Designing a nanobody against a Lachnospiraceae colicin-like immunity protein

The target is a self-protective colicin-like immunity protein from Lachnospiraceae, or one domain of it: MYYDELVQLIEKVLNGDFEKKVLEQYMEETFDFEKIYDSDDELLTDVFFTLKHYLSGEEEVNKKEWLYLKKCLLGRCGYSMEEKMRVITE

The starting binder is a nanobody of 118 residues: EVQLVESGGGLVQPGGSLTLSCAASGSISGYYFLAWYRQAPGKKRELVAGIFKSGDLKYADSVKGRFTISRDNAKNSVYLQMNSLRAEDTAVYYCAVLGFSPELPDHWGQGTLVTVSS

Backbone model:
């Protein structure tokens, strides 16, 4: 659910050719917050709120975190908060 | 694959007008954001104007009231009407269509030069 959309958003953030407010409006119009909140999908929830907080300016996110989250969304690794924290503190 | 071709750039005096056109080789109706960007020498490329899929419009503060973006879905085209042109509007103008799915990757034109000089 929403994985393709989240990958595209991360790619725009990594490439740097974007306006944050355009991406924020896209997220507001495309994602159903209650559906995500109720999903029990930790990866989906983490990626969605990480993007939301980054685009609003509430959070800085390093490139290692973006790459890890993208890799998980593409099915190339399993998601866990423990593994994420290990990757981003290396 | 969608190809974008800009036209309508040229030399114009301050206070003049130009209309830029962007013709797409295929349908652009599914793209989330249709936009004109510009890049002046030595500066970062900046958003000038855009149309969201919803129909909402966005303009840079520097062009608001002087420029108008529009589209014609039947012709797969995007337009930028530029009035009351100033020297600071001199730039290469790029047409872009932005997608948010694997089937709708971003596409950029090659650019058209607008020079505003007396």
């Amino acid at each position: 659910m929403y994985y393709d959309e989240l990958v595209q958003l991360i790619e725009k953030v990594l490439n740097g050719d974007f306006e944050k407010k355009v991406l924020e409006q896209y997220m507001e119009e495309t994602f159903d917050f209650e559906k995500i909140y109720d999903s029990d999908d930790e990866l989906l929830t983490d990626v969605f709120f990480t993007l939301k907080h980054y685009l609003s300016g509430e959070e800085e996110v390093n490139k290692k975190e973006w790459l890890y989250l993208k890799k998980c969304l593409l099915g190339r690794c399993g998601y866990s908060m423990e593994e994420k924290m290990r990757v981003i503190t290396e | 694959e969608v190809q974008l071709v800009e036209s309508g750039g040229g030399l114009v005096q301050p206070g003049g007008s130009l209309t830029l056109s962007c013709a797409a080789s295929g349908s652009i109706s599914g793209y989330y954001f249709l936009a004109w960007y510009r890049q002046a020498p030595g500066k970062k490329r900046e958003l000038v104007a855009g149309i969201f899929k919803s129909g909402d419009l966005k303009y840079a503060d520097s062009v608001k009231g002087r420029f108008t973006i529009s589209r014609d879905n039947a012709k797969n085209s995007v337009y930028l009407q530029m009035n009351s042109l100033r020297a600071e509007d001199t730039a290469v103008y790029y047409c872009a269509v932005l997608g948010f799915s694997p089937e709708l990757p971003d596409h950029w034109g090659q650019g058209t030069l607008v020079t505003v000089s007396s």

The target site spans helical residues, including Gln8, Leu9, Lys12, Val22, Gln25, Tyr26 and Glu29, and a loop carrying Asp17, Phe18 and Glu19. Numbering is sequential along each chain and follows no antibody scheme; residues named here up to position 30 are the target's, and higher ones the binder's. All structures and binding outcomes are computed rather than measured. Each variant is made from, and compared with, the best design so far, called the baseline.

Does Y32I make the binder less effective at binding the target?

Prediction: Yes, far less effective. In the starting design, Tyr32 of CDR1 rests against target Tyr26 and hydrogen-bonds to its backbone and to Glu29. With isoleucine there is no reliable pose to inspect.

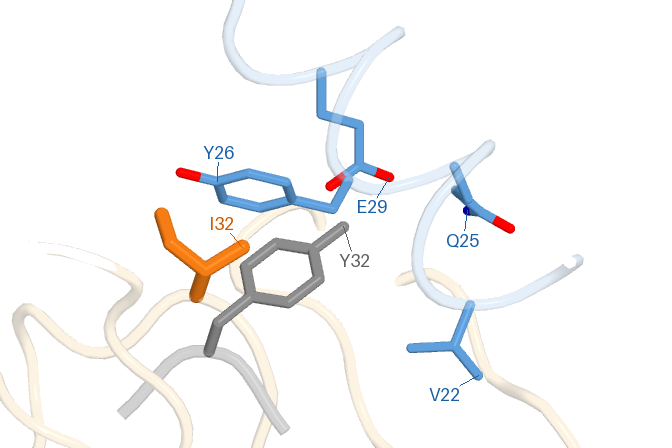
Y32I is shown with the old side chain in gray, the new in orange, and target Val22, Gln25, Tyr26 and Glu29 in blue. In every panel, a dashed line is a polar contact in that particular model; the discussion ignores those that don't recur across predictions.

How does Y32Q compare with the baseline?

Prediction: It probably underperforms by a wide margin. Glutamine can form hydrogen bonds, yet the binder again has no dependable placement. Polar groups alone seem a poor substitute for the ring lying against target Tyr26.

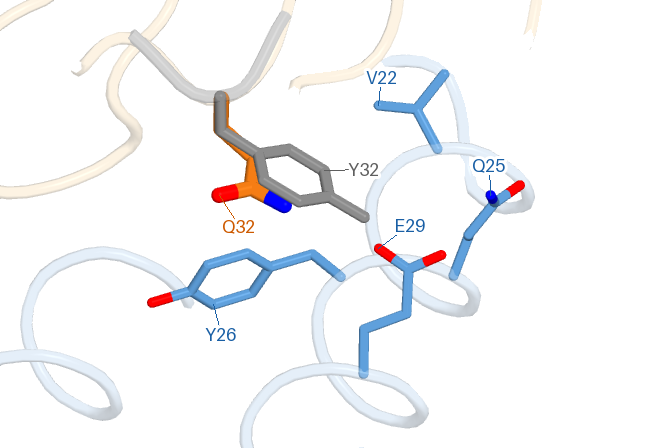
Y32Q is overlaid on the baseline pose beside target Val22, Gln25, Tyr26 and Glu29.

Is the F52Y/P105Y variant a stronger binder than the baseline?

Prediction: Yes, stronger, and it becomes the baseline. Tyr52 in CDR2 keeps phenylalanine's contacts with target Val22 and Gln25 and adds a hydrogen bond to Gln25. Position 105 in CDR3 makes no lasting contact before or after, but binder Leu98 now meets target Lys12 and Phe18, and Asp106 meets Phe18. Replacing proline may let the loop settle differently, though neither change is tested alone.

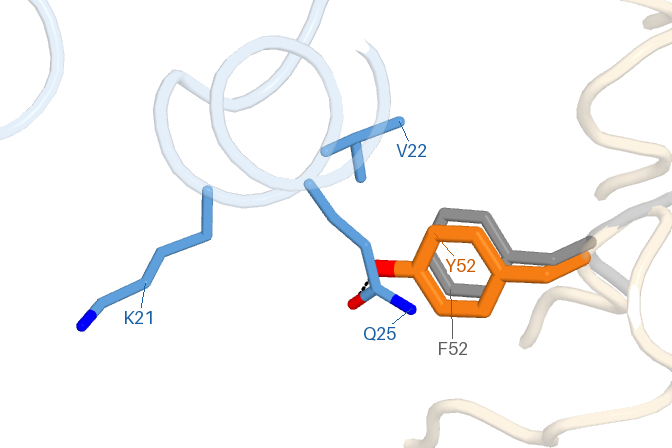
F52Y is shown with target Lys21, Val22 and Gln25.

What's the binding verdict on Y32F?

Prediction: Favorable, with stronger binding, so the change is kept. Removing the hydroxyl costs the hydrogen bonds, but the ring stays against target Tyr26 and Glu29 and also reaches Gln25. Framework Tyr37 gains contacts with target Phe18 and Glu19, while Phe100 leaves Leu23. Nonpolar packing appears to matter more than hydrogen bonding at position 32.

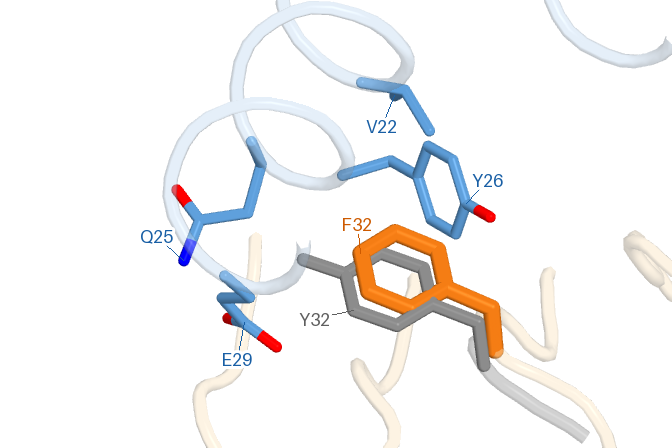
Y32F is shown with target Val22, Gln25, Tyr26 and Glu29.

If the binder carried G99E, would its binding get stronger?

Prediction: No, it would weaken sharply. The backbone hydrogen bond to target Lys12 survives and Phe100 regains Leu23, so the contacts do not explain the loss. CDR3 may need glycine's small size or flexibility here.

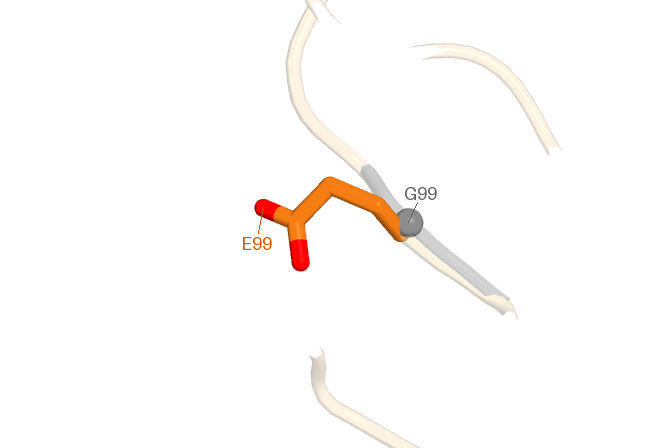
G99E is shown with no target residue near enough to draw.

Does F32M/Y52V/V97F/S101T make the binder less effective?

Prediction: Yes, far less effective. The rings facing target Val22, Gln25 and Tyr26 are removed, while the CDR3 changes alter residues that only graze Phe18 and Gln8. No trustworthy pose emerges, and no single change can be blamed.

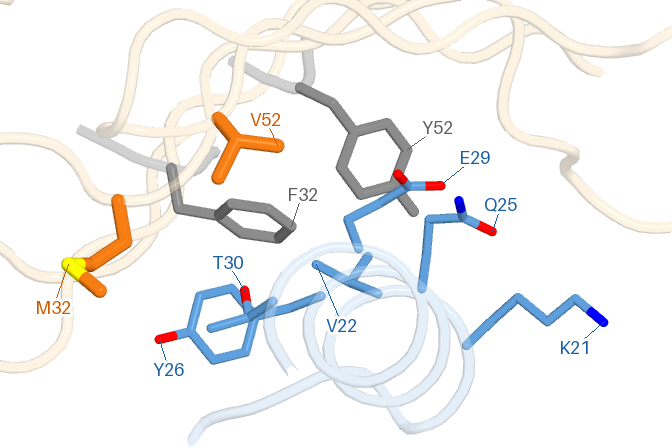
F32M/Y52V is shown with target Val22, Gln25, Tyr26 and their neighbors.

How does F33L/Y52R/Y105F/D106L fare against the baseline?

Prediction: It probably falls far short. The variant gives up aromatic contacts with target Val22, along with the Asp106 salt bridge to Lys12; position 105 has no steady contact to lose. Its placement is uncertain, and the effects cannot be separated.

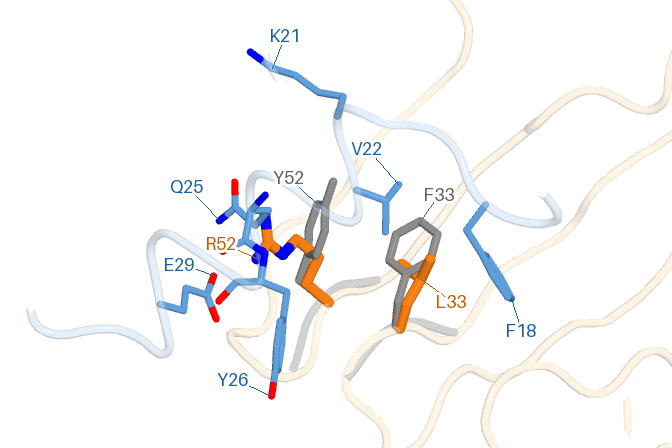
F33L/Y52R is overlaid on the baseline pose near target Phe18, Val22 and Gln25.

Is the Y52L variant a stronger binder than the baseline?

Prediction: No, much weaker. Tyrosine covers target Val22 and Gln25, whereas leucine only brushes Gln25. Binder Lys58 gains a hydrogen bond to Gln25, but other contacts go, including the Arg45 salt bridge to target Asp17. Position 52 seems to need a ring's reach and flat face.

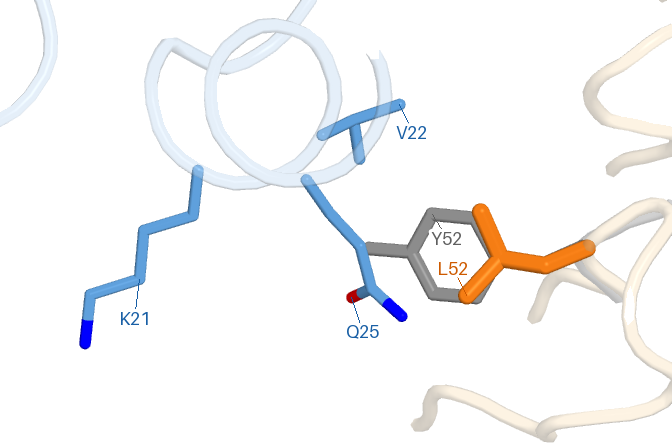
Y52L is shown with target Lys21, Val22 and Gln25.

What's the binding verdict on F33Y/Y52F/K58L/F100T?

Prediction: Favorable, with stronger binding, and this is the new baseline. Tyr33 reaches target Phe18 as well as Val22, and Phe52 keeps Val22 and Gln25. Leu58 lies against target Lys21, which the like-charged lysine hardly reached.

Thr100 gives up phenylalanine's contacts with target Gln8, Leu9, Lys12 and Tyr26, and Gly99 loses its hydrogen bond. Binder Leu104 now covers that patch and adds a backbone hydrogen bond to Gln8. One loop residue can apparently take over from another, although the gain belongs to the changes as a group.

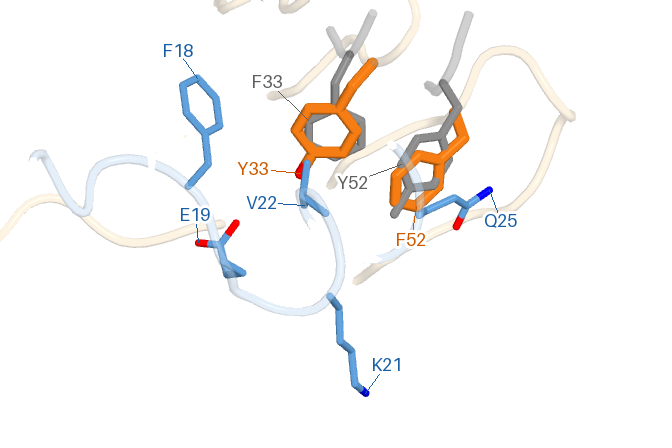
F33Y/Y52F is shown with target Phe18, Glu19, Lys21, Val22 and Gln25.

If the binder carried Y33M/L58E, would it bind more strongly?

Prediction: No, it would weaken greatly. Glu58 forms a salt bridge with target Lys21, but Met33 keeps only Val22, and binder Tyr37 and Leu98 also lose Phe18. The new charge pair may be too little to repay the lost packing.

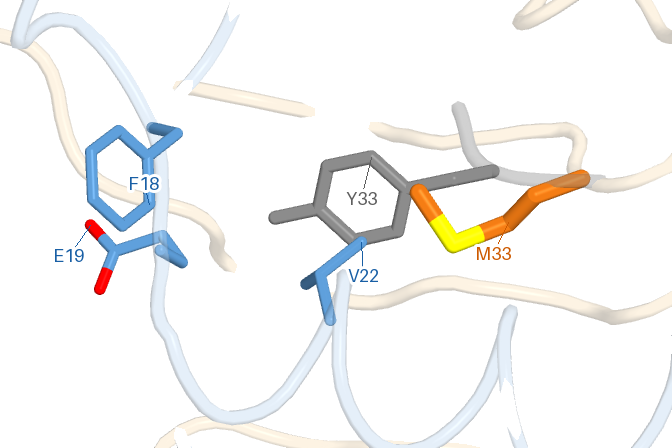
Y33M is shown with target Phe18, Glu19 and Val22.

Does D56G/L58R/E103D/Y105P make the binder less effective?

Prediction: Yes, much less effective. Gly56 loses the hydrogen bond to target Gln25, Arg58 only skims Lys21 and Val22, and positions 103 and 105 lose their light contacts. The pose shifts and Leu104 parts from Gln8, so the damage looks widely spread.

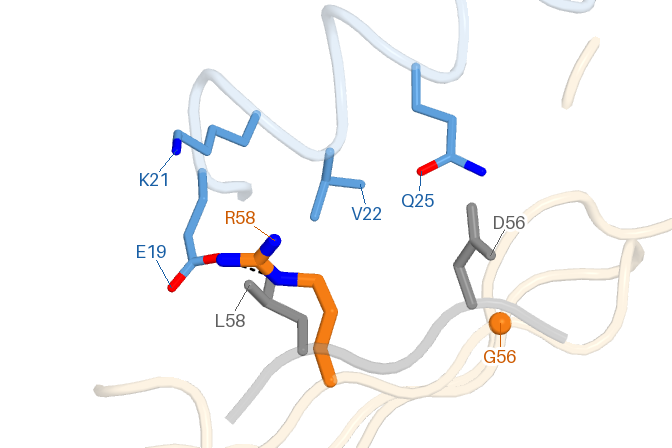
D56G/L58R is shown with target Glu19, Lys21, Val22 and Gln25.

How does D106Q compare with the baseline?

Prediction: It probably underperforms badly. Asp106 touches target Phe18 and forms a salt bridge with Lys12, while sitting near the like-charged Asp17. Neutral glutamine gives no reliable pose, suggesting that the bridge is worth more than any relief from repulsion.

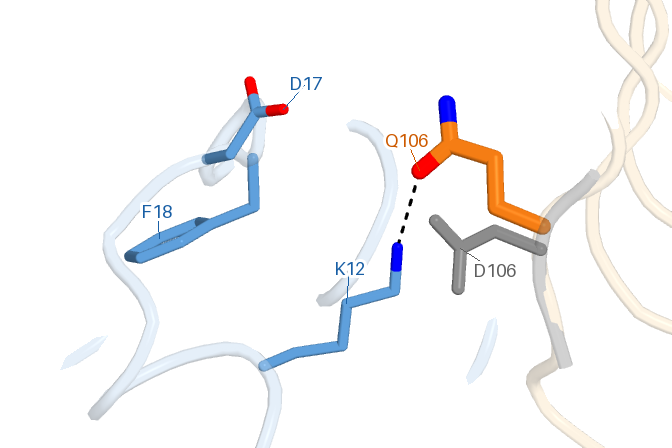
D106Q is shown with target Lys12, Asp17 and Phe18.

Is F32W/F52Y/D56F/Y105E a stronger binder than the baseline?

Prediction: No, far weaker. In a shifted pose, Trp32 trades target Gln25 and Glu29 for Val22 and Leu23, and Tyr52 hydrogen-bonds to the Val22 backbone. Phe56 touches Gln25 without aspartate's hydrogen bond, and Glu105 makes no lasting contact. Tyr33 loses Phe18 and Leu104 loses Gln8, so the added bulk may unseat the binder.

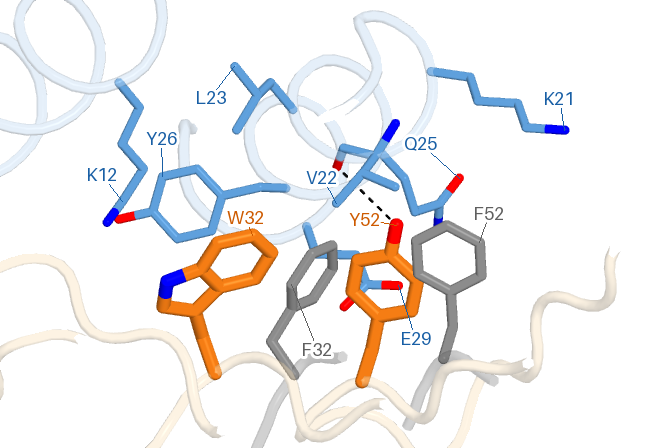
F32W/F52Y is shown with target Val22, Leu23, Gln25, Tyr26 and Glu29, among others.

What's the binding verdict on F32I/Y33H?

Prediction: Unfavorable, with much weaker binding. The baseline's rings span target Phe18, Val22 and Tyr26, and their replacements give no dependable pose. This echoes the earlier isoleucine result, though the smaller, more polar histidine may contribute.

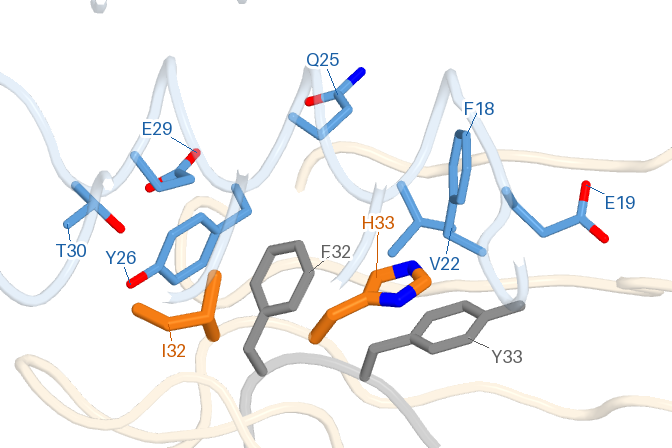
F32I/Y33H is shown with target Phe18, Val22, Tyr26 and their neighbors.

If the binder carried F32L, would its binding get stronger?

Prediction: No, it would stay about the same, and Phe32 remains. Leucine keeps the contacts with target Gln25, Tyr26 and Glu29; Ser101 gains a hydrogen bond to Thr30 as Asp56 loses its bond to Gln25. A ring thus seems optional here. Isoleucine, tried in other backgrounds, may fit poorly because it branches next to the backbone.

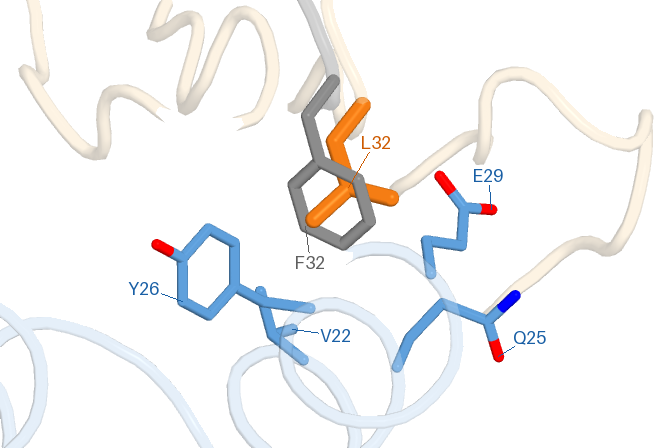
F32L is shown with target Val22, Gln25, Tyr26 and Glu29.

Does Y105F make the binder less effective?

Prediction: No, about equally effective, and Tyr105 stays. Tyrosine only grazes target Gln8 and Lys12, and phenylalanine only Gln8, so the hydroxyl appears to add little.

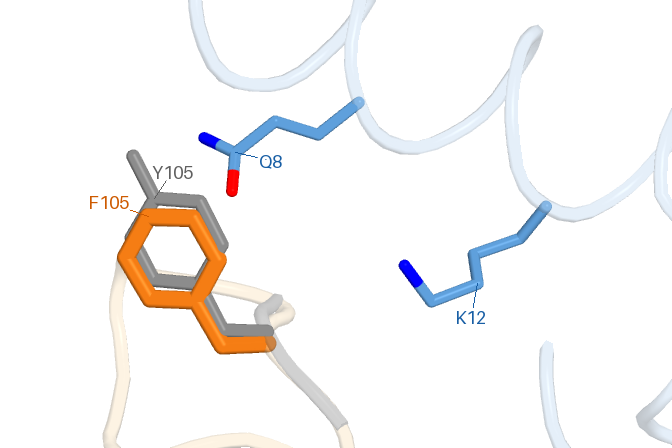
Y105F is shown with target Gln8 and Lys12.

How does D106I fare against the baseline?

Prediction: It probably does far worse. Isoleucine still touches target Phe18 but cannot pair with Lys12. Binder Tyr33 and Tyr37 lose Phe18, despite new contacts elsewhere with Val22 and Tyr26. As with glutamine, the missing negative charge is the likely cause.

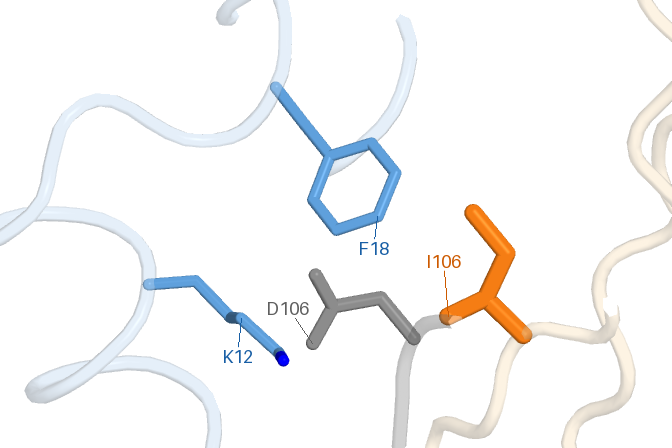
D106I is shown with target Lys12 and Phe18.

Is F32M/L104Q a stronger binder than the baseline?

Prediction: No, much weaker. Met32 keeps target Gln25 and Tyr26 but loses Glu29. Gln104 gives up leucine's packing against Gln8, Leu9, Lys12 and Tyr26, along with the backbone hydrogen bonds to Gln8 and Lys12. Position 104 loses more contact, but its effect is not isolated.

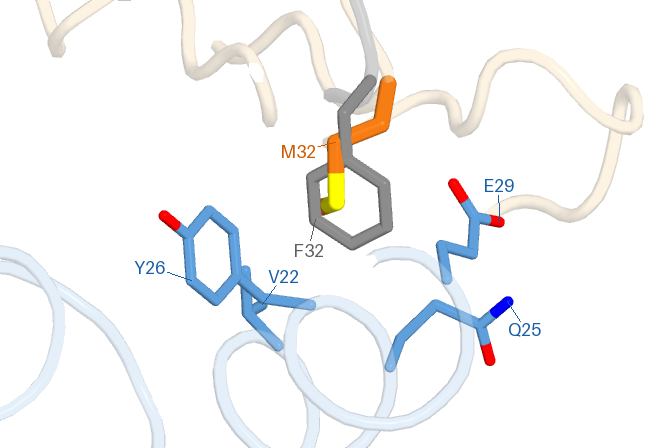
F32M is shown with target Val22, Gln25, Tyr26 and Glu29.

The best design overall carries Y32F/F33Y/K58L/F100T/P105Y and is predicted, with a confidently modelled interface, to bind far better than the start: EVQLVESGGGLVQPGGSLTLSCAASGSISGYFYLAWYRQAPGKKRELVAGIFKSGDLLYADSVKGRFTISRDNAKNSVYLQMNSLRAEDTAVYYCAVLGTSPELYDHWGQGTLVTVSS

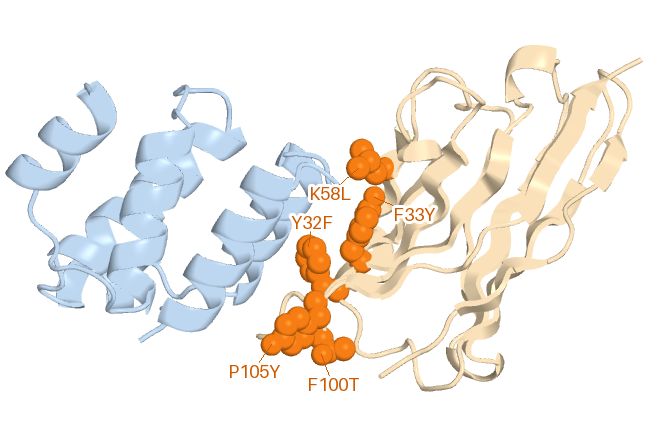
The final complex shows the target in pale blue and the binder in pale orange, with side chains that differ from the start as orange spheres.

What does this target want from a binder?

The predictions favor phenylalanine or leucine at binder position 32 against target Tyr26, and phenylalanine or tyrosine at 52 over Val22 and Gln25. They also favor Gly99, and Asp106 paired with target Lys12. In the best model, Tyr33, Tyr37, Leu98 and Trp108 gather around target Phe18, Leu58 meets Lys21, Ser54 and Asp56 hydrogen-bond to Gln25, and Leu104 covers the patch around Leu9, though none of these is tested alone.

The predictions argue against isoleucine or glutamine at 32, leucine at 52, glutamate at 99 and a neutral residue at 106, and against combinations that pull the binder away from target Phe18 or Gln8.